# Fitting a nanobody to a cupin protein

The target is a cupin domain-containing protein from Bacillales.

Target sequence: MKRFKFSRETGKKVTHFDSHFIMTKLVMTDSATHVGMVYLEPGDMIGFHETVVNQLLLVIDGEGEVRGETGSSFPISAGEAVFWEKGEGHETKTAVGLTALVVESETLQPHASLEVK

Starting nanobody, numbered sequentially along its chain: EVQLLESGGGEVQPGGSLRLSCAASGFTFSSYVMSWYRQAPGKQREWVSTIVPGDYTLYAESVKGRFTISRDNAKNTLYLQMSSLRAEDTAVYYCAKIDGFFWPQYDQMMDYWGQGTLVTVKP

Modelled complex:
């Protein structure tokens, strides 16, 4: 697994057309793509299982822990993401609650501008 | 309308073989994740196997090396070849479809189910 930060610090300021915002690009893919939200209450988990395509889990709110095949757990919180390659076993759990966006696609990659943790 | 129709169940001796089929209609069969599940009497429904577009396959540990999932996209048919059958394989077997890729090992993520076909492995 690979872990990333997605924040305004890695984004680009946009001012064209009298605009004022920061854009942070998250993913690249050229295949059919599925996007979902997961809502974990305190003590909930996404139990250990193998991914069937590449997956990016982006934490929007709260915090938790993620682990891969090696069994070592790593903290993850809002503004952070984890990338799982097709065939990787993975698990996500939270003591306090966690809301995340899940993106899945055969050719999914994290955008190259994301900060590696 | 999505329809899934299982067949090929029956009685078999221990160590025997069966091939289950699931005739699918109402969607572009080759584009979707398809799974087999089973439910023994008095037990929770359990994941058996999954096949993904591009023919990547996964198996529950209890069936690995004995069962083979496959599909024939020209016939819109999912298969489960079962070998070395044991008494604990006795169950109703279900064909299932998920819209998307989200964790097809989770029965609650399935969007559509067949009616099931009974497999009985004699003691």
């Amino acid at each position: 697994m690979k872990r990333f930060k997605f924040s305004r610090e890695t984004g680009k300021k946009v001012t064209h057309f009298d605009s004022h915002f920061i854009m942070t690009k998250l993913v690249m893919t050229d295949s059919a793509t599925h996007v979902g939200m997961v809502y974990l209450e305190p003590g909930d988990m996404i139990g250990f299982h193998e991914t069937v395509v590449n997956q990016l889990l982006l934490v929007i709110d709260g915090e938790g822990e993620v682990r891969g095949e090696t069994g070592s757990s790593f903290p993850i919180s809002a503004g952070e993401a984890v990338f799982w390659e097709k065939g990787e076993g993975h698990e996500t759990k939270t003591a306090v609650g966690l809301t995340a966006l899940v993106v899945e696609s055969e050719t999914l990659q994290p955008h190259a501008s994301l900060e590696v943790k | 309308e999505v329809q899934l129709l299982e067949s090929g169940g029956g009685e078999v001796q221990p160590g025997g073989s069966l091939r289950l089929s699931c005739a699918a209609s109402g969607f572009t069969f080759s584009s979707y994740v398809m799974s087999w599940y089973r439910q023994a009497p008095g037990k929770q429904r359990e994941w058996v196997s999954t096949i993904v577009p591009g023919d990547y396959t996964l198996y529950a540990e209890s069936v690995k090396g004995r069962f083979t999932i496959s599909r024939d996209n020209a016939k819109n048919t999912l298969y489960l070849q079962m070998s070395s059958l044991r008494a604990e394989d006795t169950a109703v077997y279900y064909c299932a479809k998920i819209d998307g890729f989200f964790w097809p090992q989770y029965d609650q993520m399935m969007d559509y189910w067949g009616q099931g076909t009974l497999v009985t492995v004699k003691p």

Every structure and outcome here reflects a computer's prediction of the interface, not a laboratory measurement.

## The aromatic tip of CDR3

What does adding one hydroxyl group with F101Y do? In the starting design, our first parent, Phe101 rests against the target's His34, Val53 and Glu104. The mutant scores far below the parent and has no reliable docked position, so its contacts cannot tell us why.

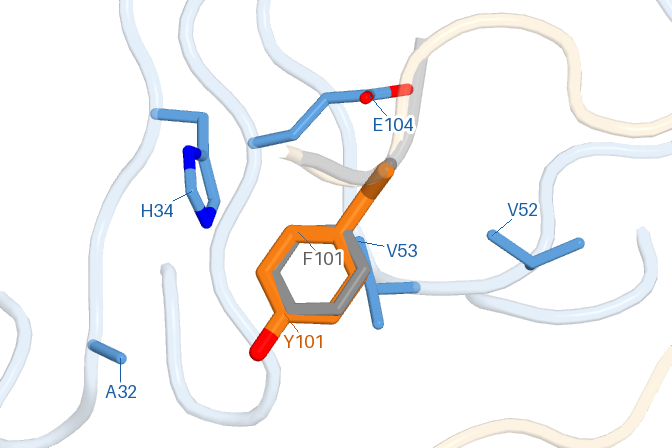
F101Y, with the old side chain gray, the new one orange, and target Ala32, His34, Val52, Val53 and Glu104 blue. In every panel, a dashed line is a polar contact in that particular model; the description keeps to bonds found in a majority of the models.

How does F102T fare next door? The binder's Phe102 touches target His34, Val35, Gly36, Val102 and Glu104, with a backbone hydrogen bond to Glu104. Predicted binding is far worse, and no clear pose emerges. Small, polar threonine probably cannot cover the surface that the ring does.

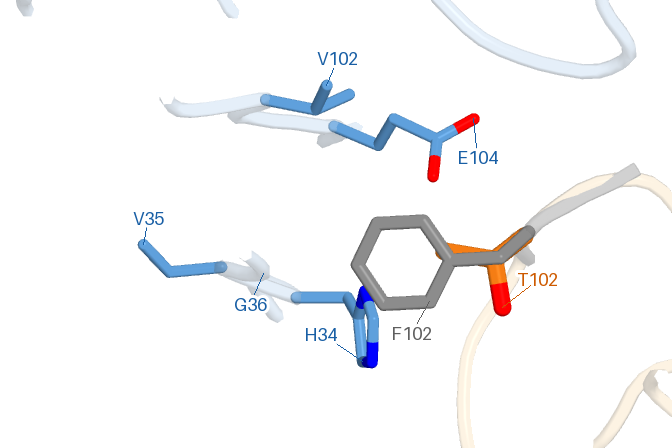
F102T beside target His34, Val35, Gly36, Val102 and Glu104.

What about F102M, W103F, Q105P and M109L together? Beside Phe102, the binder's Trp103 contacts target Val38, Ile46 and Val102 and hydrogen-bonds to His49. Gln105 touches His49 and bonds to the backbone of target Glu50, while Met109 has no steady partner. This mutant falls far below the parent and cannot be placed with confidence. Proline cannot donate glutamine's hydrogen bond, though any of the mutations could be responsible.

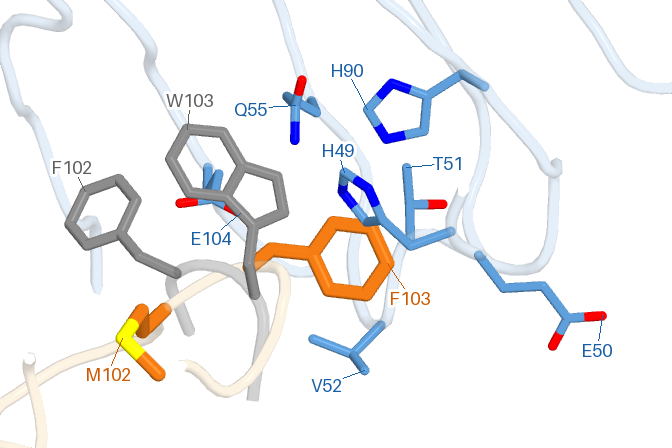
W103F and F102M with target His49, Glu50, Thr51, Val52, Gln55, His90 and Glu104.

## CDR2 and CDR3 around the target's Val52

What happens when G54S and Y56F in CDR2 join F101Y and W103T in CDR3? Gly54 has no steady contact, and Tyr56 hydrogen-bonds to target Glu50 and leans on Lys86. Phe101 and Trp103 lie against target His34 and His49, among others. The mutant is predicted to bind better, and it becomes the parent with all four mutations.

Ser54 now hydrogen-bonds to target Glu106, and Phe56 lies against target Val52, Lys86 and Gly87. Tyr101 adds target Val52 to the old ring's contacts, while Thr103 keeps only His49. The binder's Phe102 trades target His34 and Val35 for Val38 and Ile46, and its Leu58 loses target Val52. Removing tryptophan may let Phe102 settle into the vacated hydrophobic space, but no mutation can be credited alone. Since F101Y by itself scores so poorly, context evidently matters.

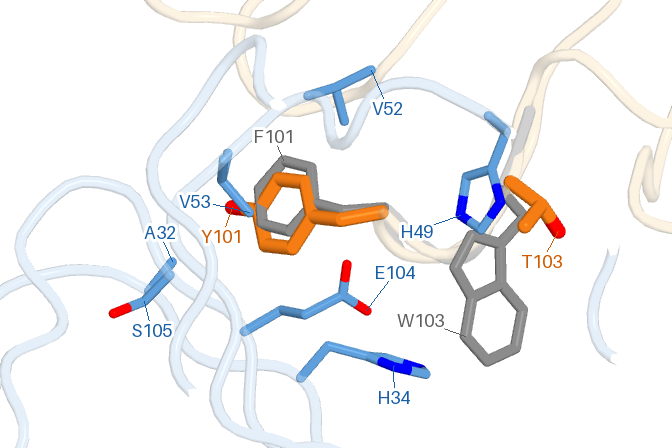
F101Y and W103T with target Ala32, His34, His49, Val52, Val53, Glu104 and Ser105.

How does the loop respond to P104R? The binder's Pro104 sits against target Val52. The mutant scores far below its parent, without a dependable pose. Proline may hold the loop in shape, and a flexible, charged arginine seems a poor partner for valine.

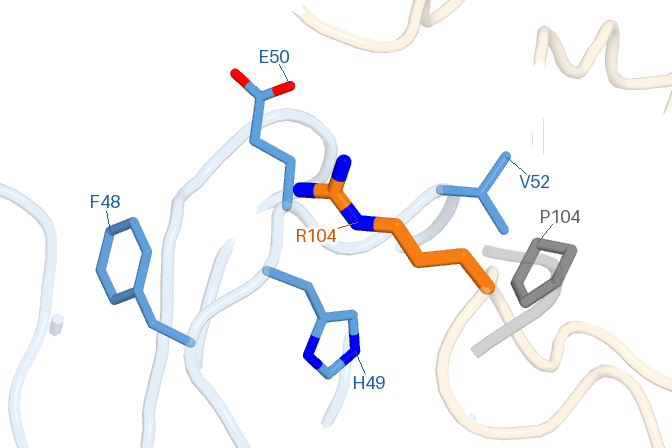
P104R near target Phe48, His49, Glu50 and Val52.

What do S54D, L58N, F102E and P104W do together? Ser54 bonds to target Glu106, Leu58 touches Glu50, Phe102 meets Val38, Ile46, Val102 and Glu104, and Pro104 meets Val52. Binding is predicted to be far worse, and the placement is uncertain. Putting acids near the target's glutamates may cause repulsion, although these mutations are not separated.

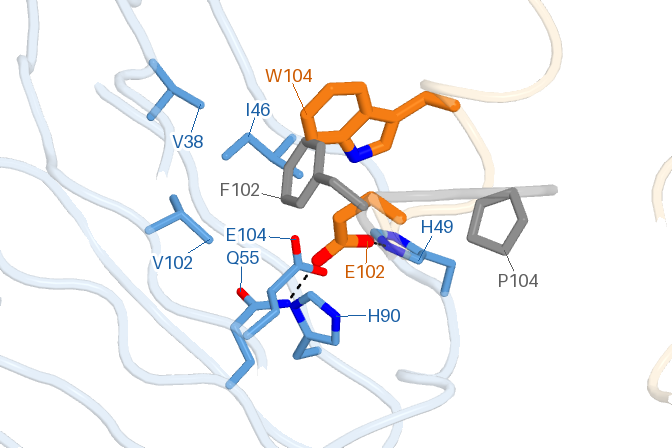
F102E and P104W with target Val38, Ile46, His49, Gln55, His90, Val102 and Glu104.

What if F56Y and T103W restore two original residues, alongside I98A and Q108E? Phe56 covers target Val52, Lys86 and Gly87, Thr103 touches His49, and the binder's Ile98 and Gln108 have no steady contacts. The result lies far below the parent, with no settled pose. Tryptophan might compete with Phe102 for space, or the mutations away from the contacts might reshape CDR3.

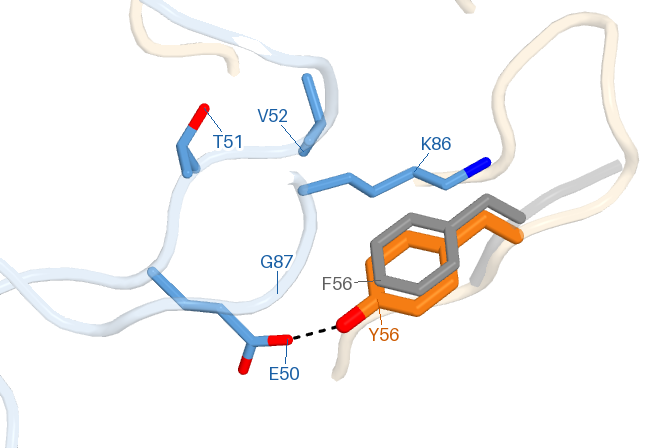
F56Y beside target Glu50, Thr51, Val52, Lys86 and Gly87.

And F56Y with D99N, T103F and Q105P? Besides the contacts of Phe56 and Thr103, this involves Asp99, which grazes target His34, and Gln105, which bonds to the backbone of target Glu50. The mutant is predicted to bind far worse and docks unreliably. A bulky ring at 103 and proline at 105 are both plausible causes.

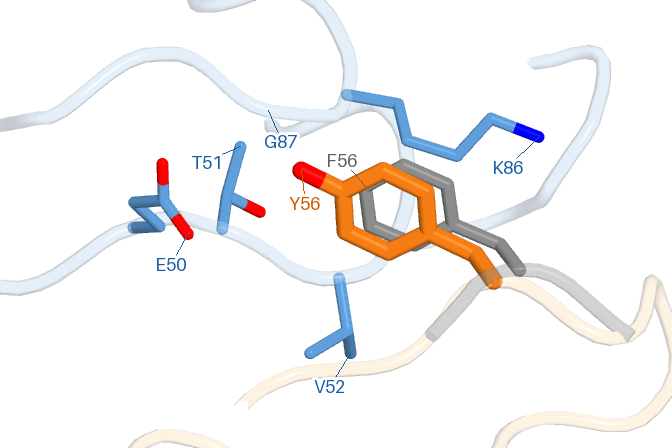
F56Y in this combination, with target Glu50, Thr51, Val52, Lys86 and Gly87.

How does the interface take F56D, Y101K, F102K and Q105Y? The parent's rings at 56, 101 and 102 cover a surface that includes target Val52, Val53, Ile46 and Glu104, while Gln105 holds the Glu50 backbone. The mutant scores far below the parent, and its position is unresolved. Lysine might seem suited to Glu104, but swapping rings for charges probably sacrifices too much nonpolar packing.

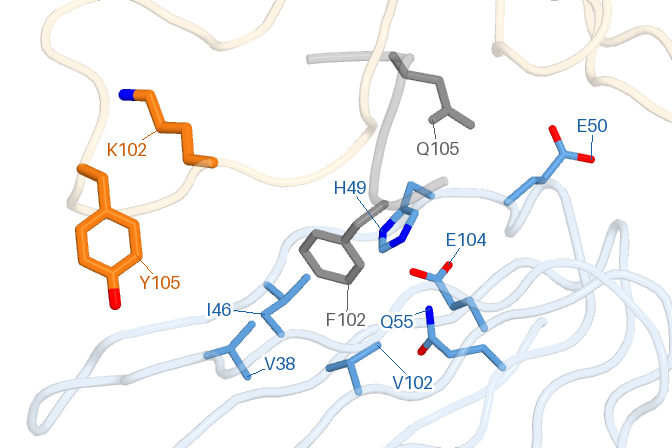
Q105Y and F102K, laid onto the parent's pose, with target Val38, Ile46, His49, Glu50, Gln55, Val102 and Glu104.

## Side chains facing the target's His49 and Lys86

What comes of trimming position 103 with T103A? Threonine there touches only target His49. The mutant scores above the parent, so Ala103 is carried forward. Alanine still meets His49, and the binder's Gln105 now packs there too, although Phe102 loses target Val38. A small residue probably gives its neighbours room to settle.

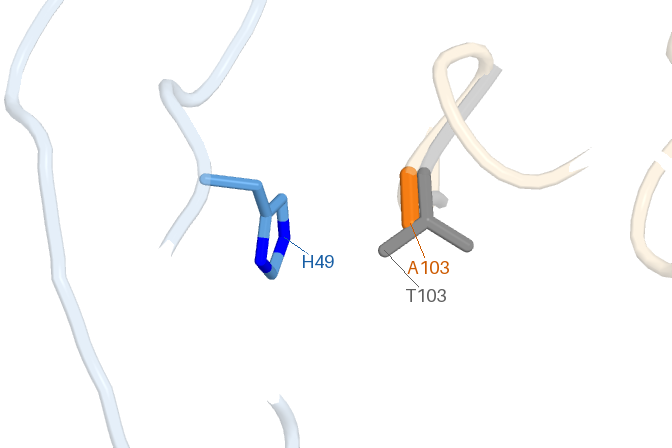
T103A beside target His49.

What does exchanging a ring for a branched chain with F56L do? Phe56 lies across target Val52, Lys86 and Gly87. Predicted binding is worse. Leucine keeps Val52 and Lys86 but misses Gly87, suggesting that a broad, flat ring covers this patch more fully.

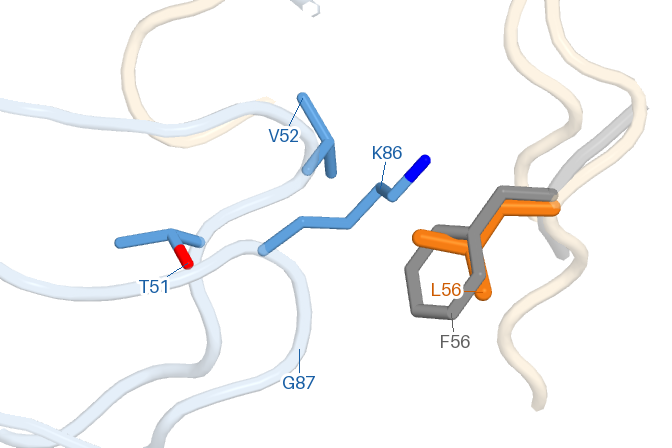
F56L with target Thr51, Val52, Lys86 and Gly87.

What if F56Y, Y101F and A103W bring back the starting aromatics, together with Q105P? Phe56 and Tyr101 share target Val52, while Ala103 and Gln105 share His49. The mutant lands far below the parent, with no trustworthy pose. Every mutant carrying Q105P or F56Y scores poorly, but neither mutation is tested alone, so the cause stays open.

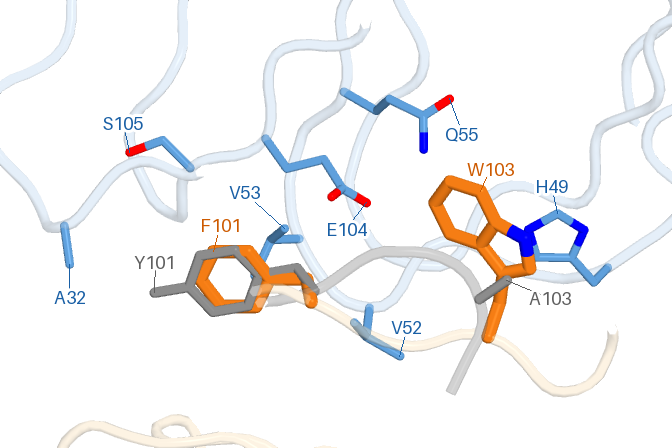
Y101F and A103W with target Ala32, His49, Val52, Val53, Gln55, Glu104 and Ser105.

## CDR3 along the target's Ile46 and Gly47

How does a different ring, F102H, compare? Phe102 contacts target Ile46, Val102 and Glu104, with a backbone hydrogen bond to Glu104. The mutant is predicted to bind far worse. Histidine retains only the packing against Glu104, and is probably too polar for the hydrophobic residues nearby.

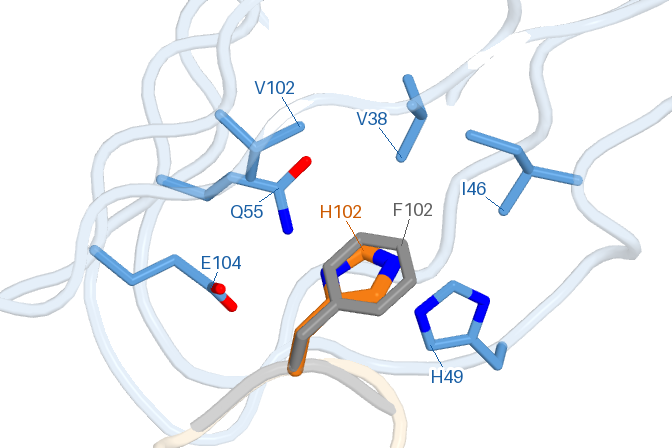
F102H with target Val38, Ile46, His49, Gln55, Val102 and Glu104.

Farther along CDR3, what does Y106V change? Tyr106 hydrogen-bonds to the backbone of target Gly47. This mutant scores below the parent. Valine makes no lasting contact, probably because it is too short to reach.

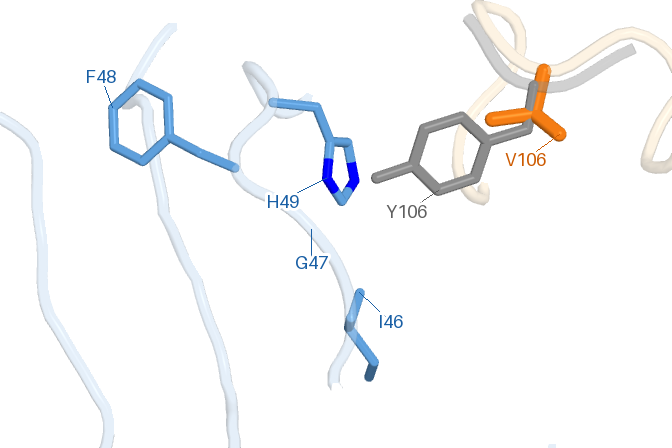
Y106V near target Ile46, Gly47, Phe48 and His49.

What about Y106F, which keeps the ring but removes the hydroxyl available to bond with target Gly47? It is predicted to bind better and becomes the parent. Phe106 lies against target Gly47 and His49. Taken with the valine mutant, this suggests that the ring's reach and packing matter more than the hydrogen bond.

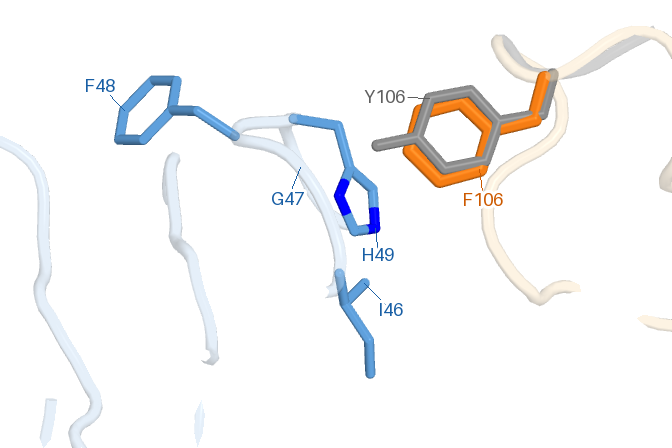
Y106F near target Ile46, Gly47, Phe48 and His49.

What does F102W do, enlarging the ring that meets target Ile46, Val102 and Glu104? The mutant scores far below the parent. Tryptophan gains target Val38 and keeps Ile46, Val102 and the backbone bond, but stops packing against Glu104, and the binder's Phe106 loses Gly47. The extra bulk may displace the loop.

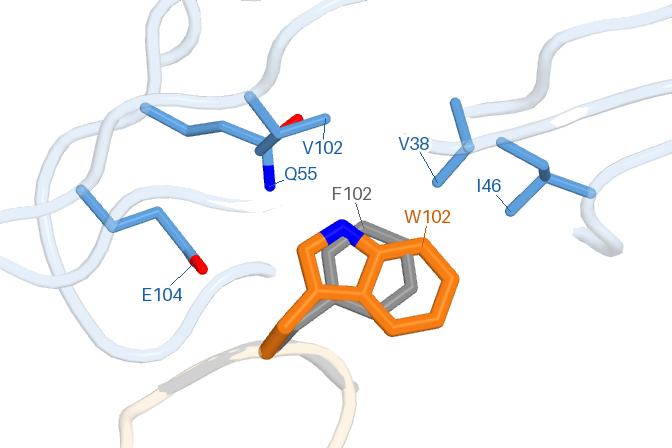
F102W with target Val38, Ile46, Gln55, Val102 and Glu104.

## Around the target's His34 and Val53

How do V52I, L58K, Y101N and Q105N fare together? The binder's Val52 touches the target's Val52, and Tyr101 covers that residue plus His34, Val53 and Glu104. Leu58 and Gln105 both reach target Glu50. Predicted binding is far worse, with no convincing pose. Asparagine may be too small at 101 or too short at 105, but the effects cannot be separated.

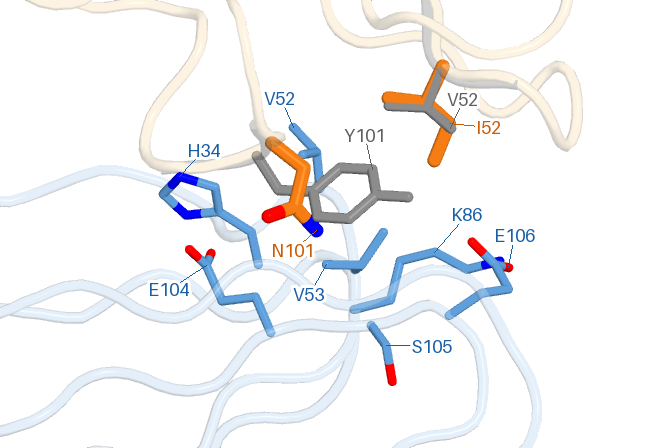
Y101N and V52I, laid onto the parent's pose, with target His34, Val52, Val53, Lys86, Glu104, Ser105 and Glu106.

What does adding a side chain with G100L do? Gly100 only brushes target His34. The mutant falls far below the parent. Leucine packs against His34, and the binder's Val52, Pro53 and Ser54 gain contacts with target Glu106. However, Phe56 and Tyr101 lose target Val52, and Phe106 loses Gly47. Glycine probably permits a loop shape that keeps those rings seated.

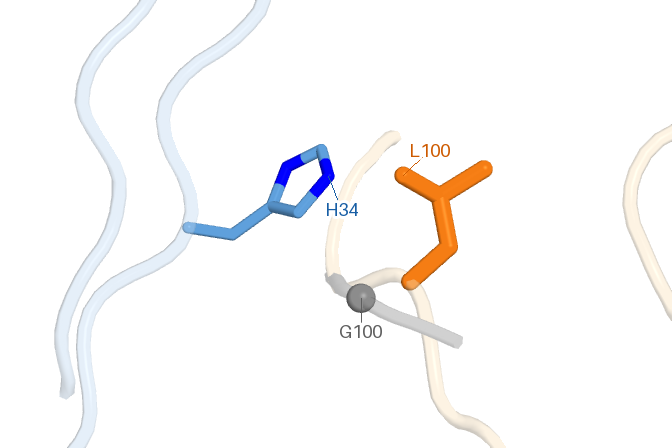
G100L beside target His34.

## The whole interface

The best design carries G54S, Y56F, F101Y, W103A and Y106F, and is predicted to bind far better than the start, in a confidently modelled pose.

Its sequence: EVQLLESGGGEVQPGGSLRLSCAASGFTFSSYVMSWYRQAPGKQREWVSTIVPSDFTLYAESVKGRFTISRDNAKNTLYLQMSSLRAEDTAVYYCAKIDGYFAPQFDQMMDYWGQGTLVTVKP

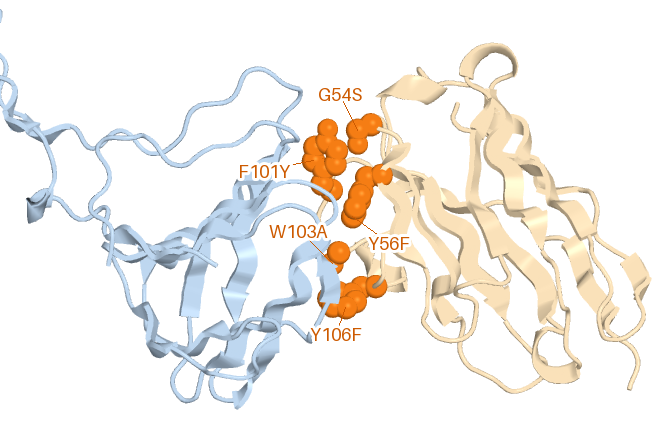
The final complex, with the target pale blue, the binder pale orange and side chains that differ from the start as orange spheres.

The predictions favor well-fitted aromatic rings on the binder: Phe56 across target Val52, Lys86 and Gly87, Tyr101 on His34, Val52, Val53 and Glu104, Phe102 against Ile46, Val102 and Glu104, and Phe106 on Gly47 and His49. Between the CDR3 rings they favor compact residues, namely Gly100, Ala103 and Pro104. Hydrogen bonds complete the modelled interface, from Ser54 to target Glu106, from the Asp99 backbone to His34, and from Gln105 to the Glu50 backbone.

They disfavor smaller, more polar or larger replacements for Phe102, aliphatic substitutes at 56 and 106, bulk at 100 and arginine at 104. Charges in place of the rings and proline at 105 also look worth avoiding, though that evidence comes only from combined mutations.